Target, a type II toxin-antitoxin system RelE/ParE family toxin from Acidimicrobiales: MPTRSVRLRERAAADIDRAVDFYLAEADTEVALRFVDAVARAVGQISRSPQSGSLQFSYELEIPGLRVRPLARFPYLVFYVVVDDVVDVWRILHTRRDIPSAIGDQIGT

Starting design, a 68-residue minibinder: DDEEEFLEIFALAFFIVGRRLYRLMRKASSSSSSEEDKKKRFKKIIKIEEILPKLMDKFLKFFFEAKQ

Predicted structure:
């Protein structure tokens, strides 16, 4: 099974950093490690089956091909597109975030 | 396949933690930061460094237990 290369956009990497800092501050190192593991597992699953992510936000945001996959056991969503055999991870956002606004800021200007 | 999948997940987890640590260390060398900002950053570095032994322990347990 071909796996795709994965690119984390700077904002996606910053999203991860913020979540790690949050769990280190509000919980402990074990919870933070489980969050990192959940991200790694989700990205791995996406790289093996990039078409498996939901298109539910693609219609709402009018962004063709924007897919979303939730993290296991954490209230976060991985937003990505597939371009030329590369998985381009745009954001990793808490489910309670204003998703249209957060994604719109990335596209806007 | 299980070993390859584990290694891919471990590598990405290691990259995530390492990248966060690297970015904090770069900001720690900035001369524009306040003394309180520097202290907060060092506390984060210490906490993130505590993740590395736990991540390595997961790696060793995977291979140690797989051989039993």
């Amino acid at each position: 099974m071909p796996t795709r290369s994965v690119r984390l956009r700077e904002r996606a990497a910053a999203d991860i950093d913020r979540a790690v800092d949050f769990y280190l501050a509000e919980a402990d190192t074990e919870v933070a490690l489980r969050f990192v593991d959940a991200v790694a597992r989700a990205v791995g699953q996406i790289s093996r089956s990039p078409q498996s992510g939901s298109l539910q936000f693609s219609y709402e945001l009018e962004i063709p091909g924007l897919r979303v996959r939730p993290l296991a056991r954490f209230p976060y969503l991985v937003f990505y597109v597939v371009v030329d055999d590369v998985v381009d991870v745009w954001r990793i956002l808490h489910t309670r975030r204003d998703i249209p606004s957060a994604i719109g800021d990335q596209i806007g200007t | 396949d299980d070993e390859e999948e584990f290694l891919e997940i471990f590598a990405l987890a290691f990259f995530i933690v390492g990248r966060r640590l690297y970015r904090l260390m770069r900001k720690a060398s900035s001369s524009s930061s306040s003394e309180e900002d520097k202290k907060k950053r060092f506390k984060k570095i210490i906490k993130i460094e505590e993740i590395l032994p736990k991540l390595m322990d997961k790696f060793l347990k995977f291979f140690f237990e797989a051989k039993q």

The site lay on the target's helices. It had a hydrophobic stretch (Leu24, Leu33, Val36, Val39, Ala40, Val43), a set of acidic residues (Glu10, Asp17, Asp21, Glu30, Asp37) and a basic end (Arg41, Arg48). In the starting design, binder helix 1 ran from the target's basic end across its Val36 to its Glu10 and Asp17, while binder helix 2 covered target Leu24 and Leu33.

All structures and outcomes here were computed, not measured, with each shift in binding reflecting how a structure prediction model rated that variant's interface.

## Lys47Ile

Lys47Ile, in binder helix 2, greatly reduced predicted binding relative to the starting design. The lysine had rested against target Leu24 and hydrogen-bonded to its backbone. The variant could not be placed reliably on the target, so its contacts were unknown. Isoleucine lacks both the reach and the polar tip of lysine, and either may have mattered.

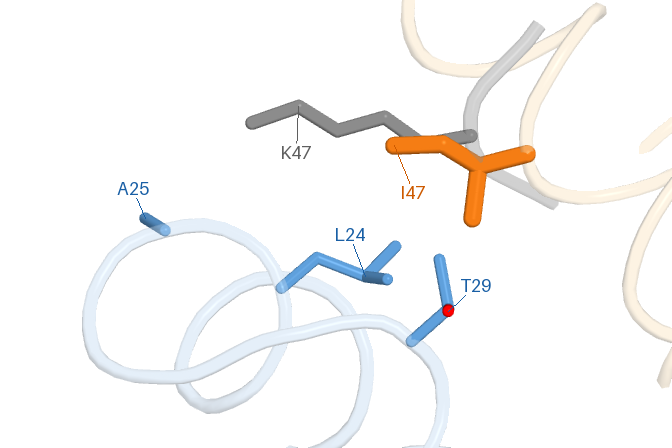
Binder Lys47Ile near target Leu24, Ala25 and Thr29, with the old side chain gray, the new one orange and target residues blue. Each close-up shows one of several predicted models, with close polar atoms joined by dashes; some don't hold up in repeat predictions, and the text doesn't count them.

## Leu12Val/Lys47Leu

Predicted binding fell sharply with Leu12Val/Lys47Leu. Binder Leu12, in helix 1, had lain against target Ala40 and Val43, and Lys47 against target Leu24. No dependable arrangement of the new complex emerged. The changes could not be separated, although the previous variant suggested that losing the lysine might have been enough.

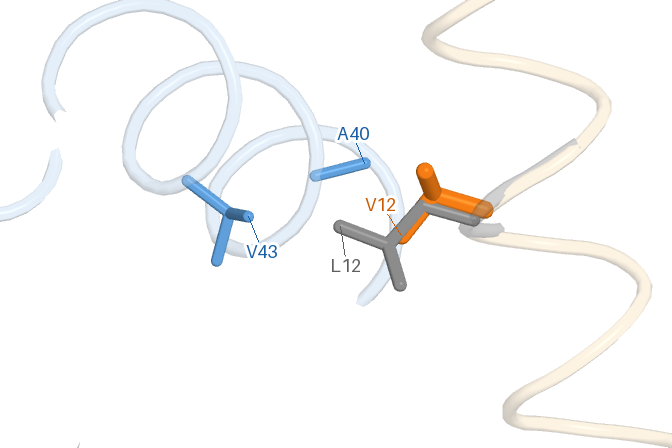
Binder Leu12Val with target Ala40 and Val43.

## Glu8Met

Glu8Met left predicted binding essentially unchanged, and the starting design remained the running best. This helix 1 glutamate had formed a salt bridge with target Arg48, whereas methionine only grazed target Ser47. The bridge therefore seemed dispensable.

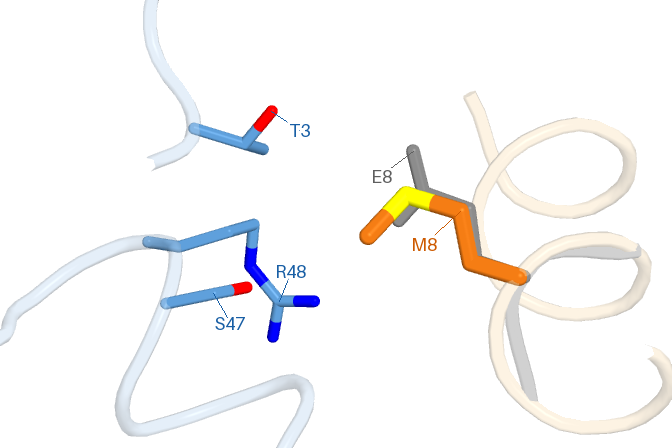
Binder Glu8Met with target Thr3, Ser47 and Arg48.

## Glu8Lys

With Glu8Lys, predicted binding was greatly reduced. A positive charge replaced the salt-bridge partner of target Arg48, and the binder's position became uncertain. Since neutral methionine had been tolerated, repulsion from the arginine was a likelier cause than loss of the bridge alone.

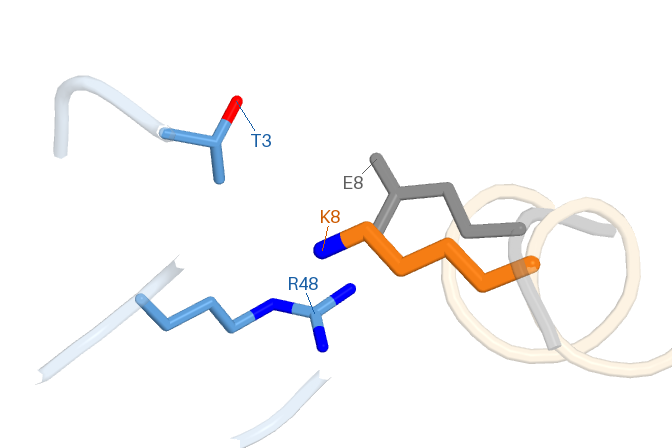
Binder Glu8Lys, laid onto the earlier design's pose, with target Thr3 and Arg48.

## Ile9Phe/Leu12Thr

Ile9Phe/Leu12Thr brought a large reduction in predicted binding. In binder helix 1, Ile9 had contacted target Ala40 and Arg41, and Leu12 target Ala40 and Val43. The new complex was too uncertain for contacts to be read. A bulky ring may have crowded the target helix, or threonine may have covered it too poorly in this background, but the effects could not be told apart.

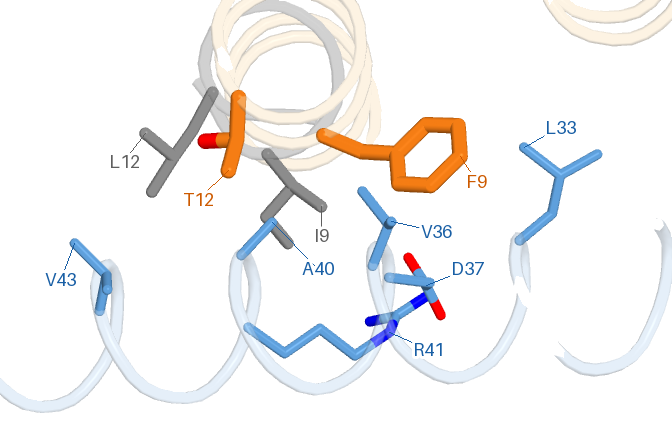
Binder Ile9Phe/Leu12Thr with target residues including Val36, Ala40, Arg41 and Val43.

## Ala13Ser/Ile51Glu

The Ala13Ser/Ile51Glu variant had far lower predicted binding than the running best. Binder Ala13 had only brushed target Val36 and Ala40, while binder Ile51 had sat against target Leu24 and Leu33. No reliable binding mode was found. Burying a carboxylate among leucines is generally costly and could explain the result, though serine may have contributed.

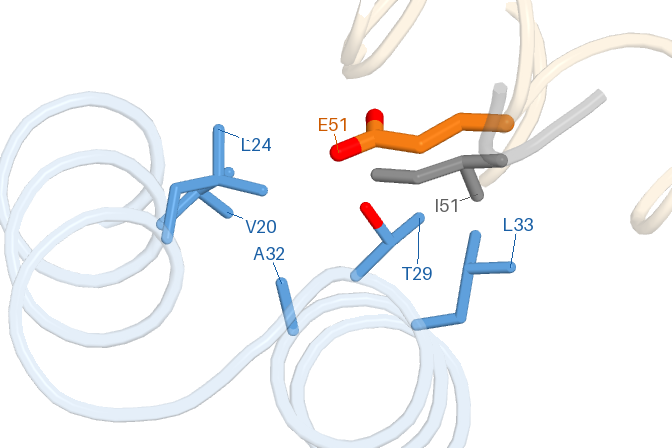
Binder Ile51Glu with target Val20, Leu24, Thr29, Ala32 and Leu33.

## Ala13Lys

Ala13Lys improved predicted binding and became the running best. Where alanine had hardly reached the target from helix 1, lysine lay along target Val36, Asp37 and Ala40 and formed a salt bridge with that aspartate. A long aliphatic stem ending in a positive charge plausibly suited this boundary between hydrophobic and acidic surface. The gain came despite losses elsewhere: binder Glu8 gave up its bridge to target Arg48, binder Ile51 its packing against target Leu33, and binder Lys54 its packing against target Thr29.

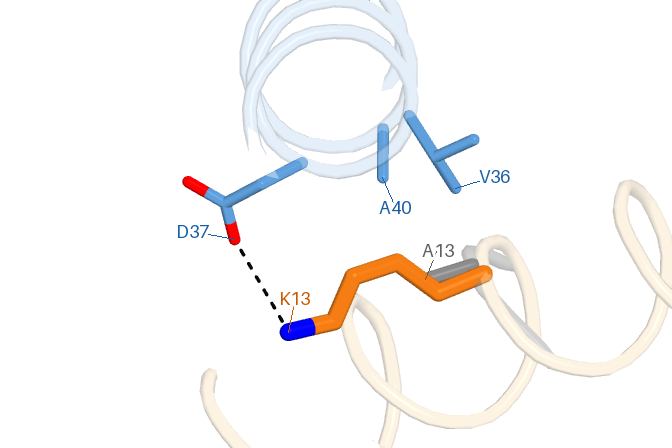
Binder Ala13Lys with target Val36, Asp37 and Ala40.

## Glu5Arg

Adding Glu5Arg to the new running best strongly reduced predicted binding. Binder Glu5, near the start of helix 1, had by then been forming a salt bridge with target Arg48. The variant had no trustworthy placement, but it probably exchanged attraction for repulsion, much as Glu8Lys appeared to.

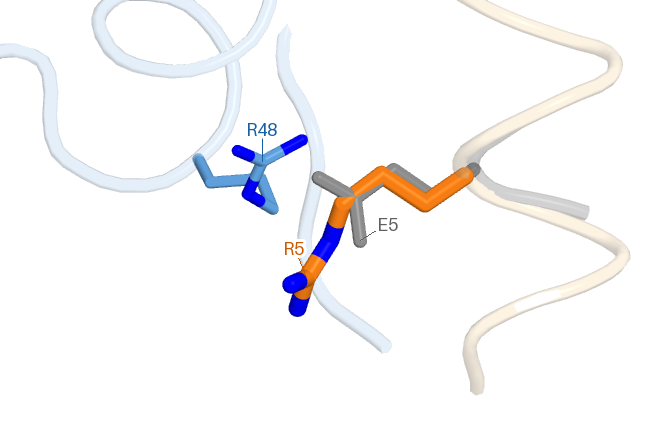
Binder Glu5Arg with target Arg48.

## Lys13Arg

Predicted binding dropped steeply with Lys13Arg. The lysine had fitted against target Val36, Asp37 and Ala40, pairing with the aspartate, and the arginine's contacts could not be established. Positive charge alone was apparently insufficient. The broader guanidinium group may have fitted this spot less well.

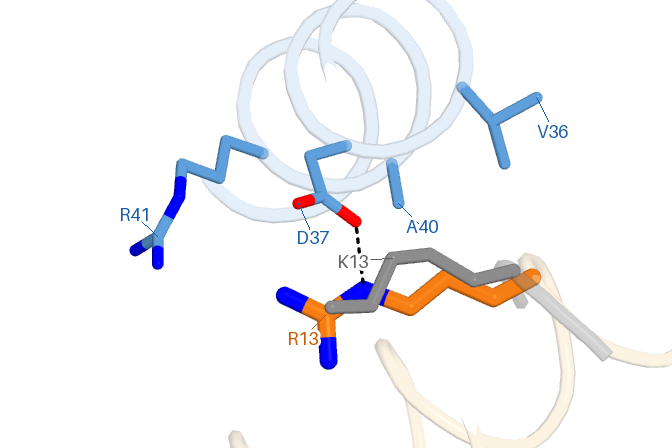
Binder Lys13Arg with target Val36, Asp37, Ala40 and Arg41.

## Glu8Leu/Phe15Ala

Glu8Leu/Phe15Ala greatly reduced predicted binding. In the running best, binder Glu8 had only skimmed target Thr3, and binder Phe15 target Leu8. The variant could not be positioned with confidence, and such marginal contacts did not explain so large a loss.

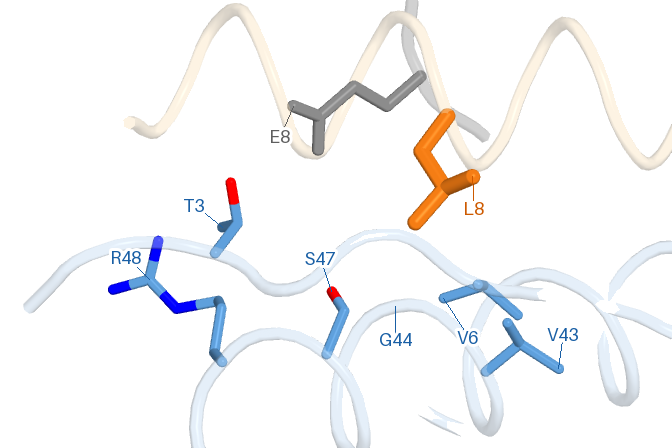
Binder Glu8Leu with target residues including Thr3, Ser47 and Arg48.

## Val17Ile/Ile51Leu

Predicted binding improved with Val17Ile/Ile51Leu, and both changes were carried forward. Binder Ile51 had been resting on target Thr29, and leucine kept that contact while also reaching target Leu33. Binder Val17 had packed against target Val36, whereas isoleucine touched target Leu33 and Val36 only lightly. Elsewhere, binder Glu8 regained its bridge to target Arg48, and binder Ile9 and Lys54 settled against target Ala40 and Thr29, respectively. The pair may have seated both helices better, though neither change could be credited alone.

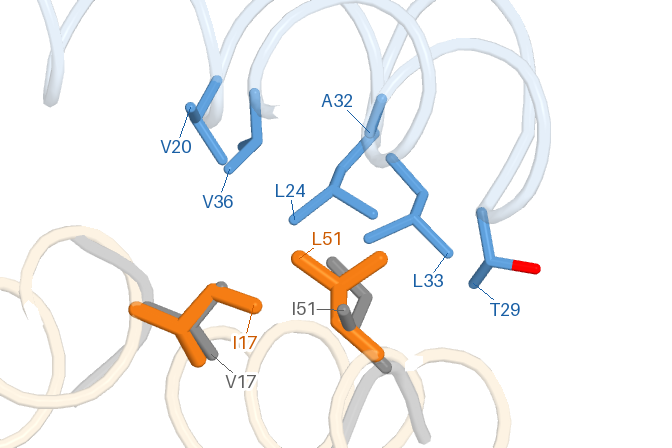
Binder Val17Ile/Ile51Leu with target residues including Leu24, Thr29, Leu33 and Val36.

## Leu12Ile/Lys47Ile

For Leu12Ile/Lys47Ile, predicted binding was heavily reduced. Binder Leu12 had still covered target Ala40 and Val43, and Lys47 target Leu24, but the variant gave no dependable complex. Lys47Ile had been damaging by itself in the starting design, making it the likelier cause.

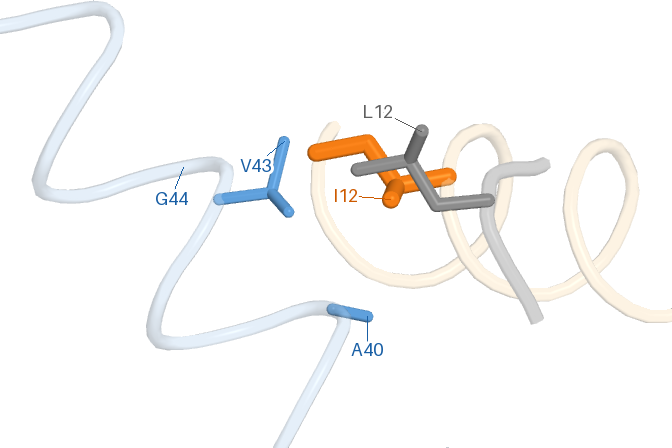
Binder Leu12Ile with target Ala40, Val43 and Gly44.

## Ile48Val

Ile48Val gave improved predicted binding and joined the running best. This helix 2 isoleucine had leaned on target Leu24, while the smaller valine only grazed target Asp21 and Leu24. The contacts did not explain the gain, although removing a methyl group might have eased a tight fit.

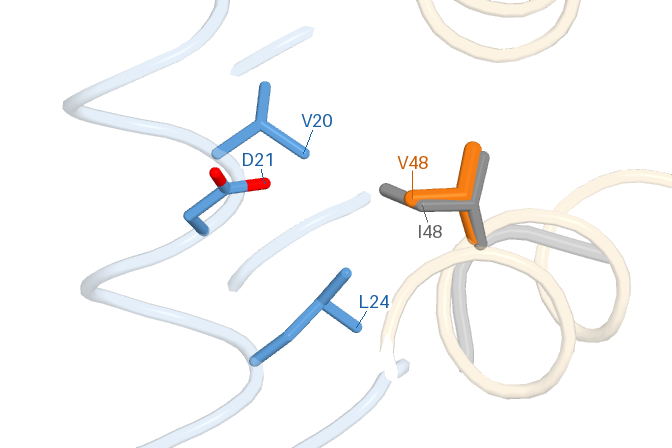
Binder Ile48Val with target Val20, Asp21 and Leu24.

## Pro53Ala/Lys54Leu

Pro53Ala/Lys54Leu improved predicted binding, and both changes were kept. Binder position 53 made no consistent target contact before or after. At position 54, leucine lost lysine's salt bridge to target Glu30 but stayed against target Thr29 and Glu30 and also reached target Leu33. Binder Leu55 gained packing against that same leucine, while binder Leu51 lost it against target Thr29. Better hydrophobic coverage could account for the result, as could a more regular helix 2 without proline.

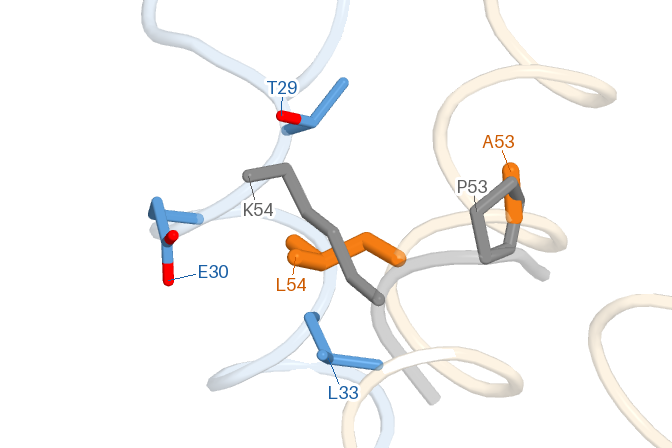
Binder Pro53Ala/Lys54Leu with target Thr29, Glu30 and Leu33.

## Leu12Thr

With Leu12Thr, predicted binding was about the same, and the change was not adopted. Threonine retained leucine's contact with target Ala40 but not with target Val43. A large hydrophobic side chain thus seemed unnecessary here. This cast suspicion on phenylalanine in the earlier Ile9Phe/Leu12Thr variant, although the background had since changed.

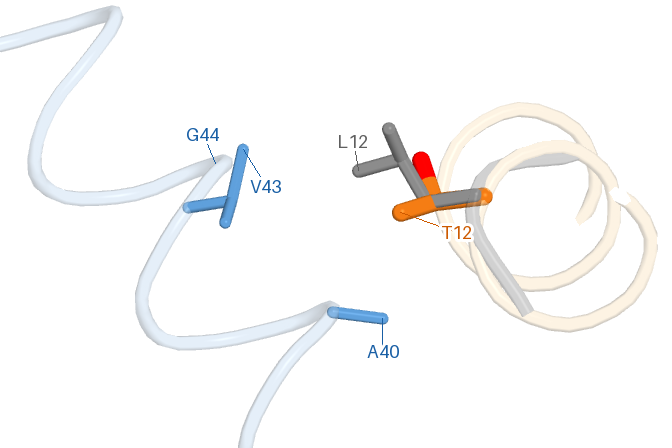
Binder Leu12Thr with target Ala40, Val43 and Gly44.

## Lys44Leu/Glu50Asn

Lys44Leu/Glu50Asn made no clear difference to predicted binding, so the running best stood. In helix 2, Leu44 stayed against target Asp21 without lysine's salt bridge, and Asn50 brushed target Thr29 as the glutamate had. Binder Leu51 regained packing against that threonine. The lost bridge either contributed little or was compensated for.

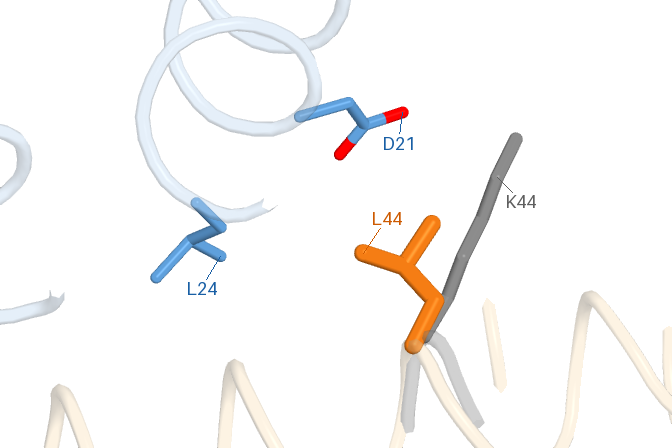
Binder Lys44Leu with target Asp21 and Leu24.

## Glu5Lys/Lys47Ser

Glu5Lys/Lys47Ser sharply reduced predicted binding. Binder Glu5 had by this stage paired with target Arg41, whereas lysine found no stable partner. Serine at position 47 scarcely reached target Leu24, on which the longer side chain had rested. Packing was also lost between binder Leu12 and target Val43, binder Arg19 and target Ala13, and binder Leu51 and target Leu24. Both changed positions had been sensitive before, so either change could have loosened the interface.

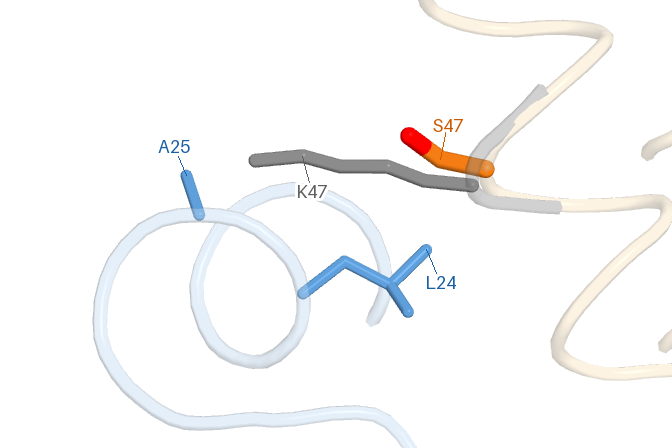
Binder Lys47Ser with target Leu24 and Ala25.

## Ile9Val/Val48Ala

Predicted binding was reduced by Ile9Val/Val48Ala, and neither change was kept. Binder Val9 held isoleucine's contact with target Arg41 but lost target Ala40. Binder Ala48 lost even valine's light touch on target Leu24. Although binder Leu51 picked up target Thr29, one or both shorter side chains probably left the interface underfilled.

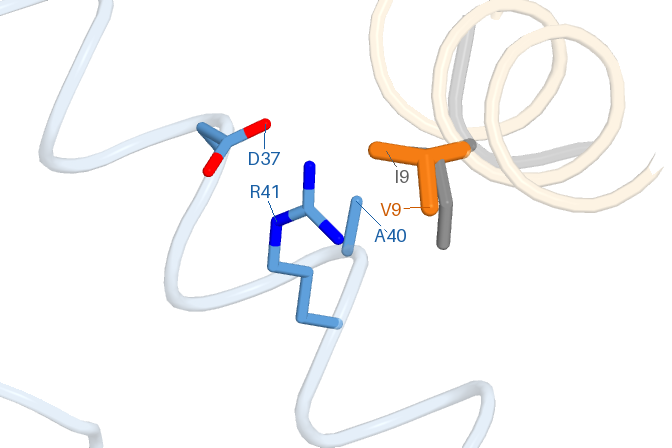
Binder Ile9Val with target Asp37, Ala40 and Arg41.

## The overall best design

The best design carried Ala13Lys/Val17Ile/Ile48Val/Ile51Leu/Pro53Ala/Lys54Leu. Its predicted binding was greatly improved over the start, and its interface was modelled with confidence.

Final sequence: DDEEEFLEIFALKFFIIGRRLYRLMRKASSSSSSEEDKKKRFKKIIKVEELLALLMDKFLKFFFEAKQ

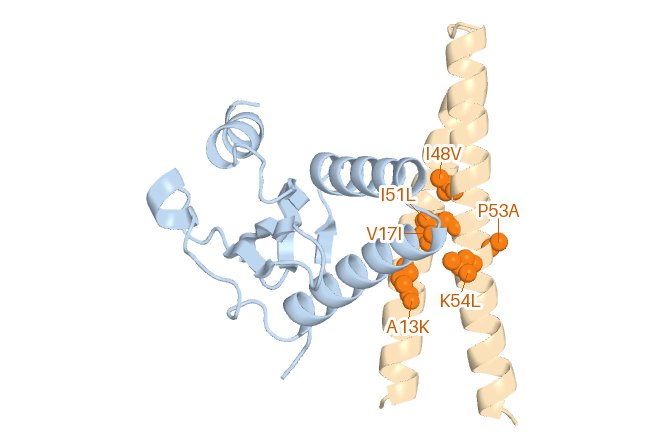
The whole final complex, with the target pale blue, the binder pale orange and side chains that differ from the start as orange spheres.

## What the predictions favored

The predictions favored a hydrophobic core bordered by complementary charges. On binder helix 1, Ile9, Leu12, Ile16 and Ile17 covered target Val36, Val39, Ala40 and Val43, with threonine also tolerated at position 12. On binder helix 2, leucines at 51, 54 and 55 gathered around target Leu33, with alanine in place of proline at 53. Valine was preferred to isoleucine at binder position 48.

Among the charged binder residues, Lys13 was preferred to alanine or arginine beside target Asp37, and every variant that replaced Lys47, beside target Leu24, had much lower predicted binding. Binder Glu5 and Glu8 faced target Arg41 and Arg48, though position 8 also accepted methionine. Binder Arg19, Arg20 and Arg23 paired with the target's acidic patch of Glu10, Asp17 and Asp21, but were never varied, so their importance was inferred from contacts alone.

The clearest things to avoid were positive charge at binder positions 5 and 8, arginine at 13 and replacement of Lys47. On weaker evidence from paired changes, the predictions also argued against an acid at binder position 51, an aromatic ring at 9, and shrinking 9 and 48 together.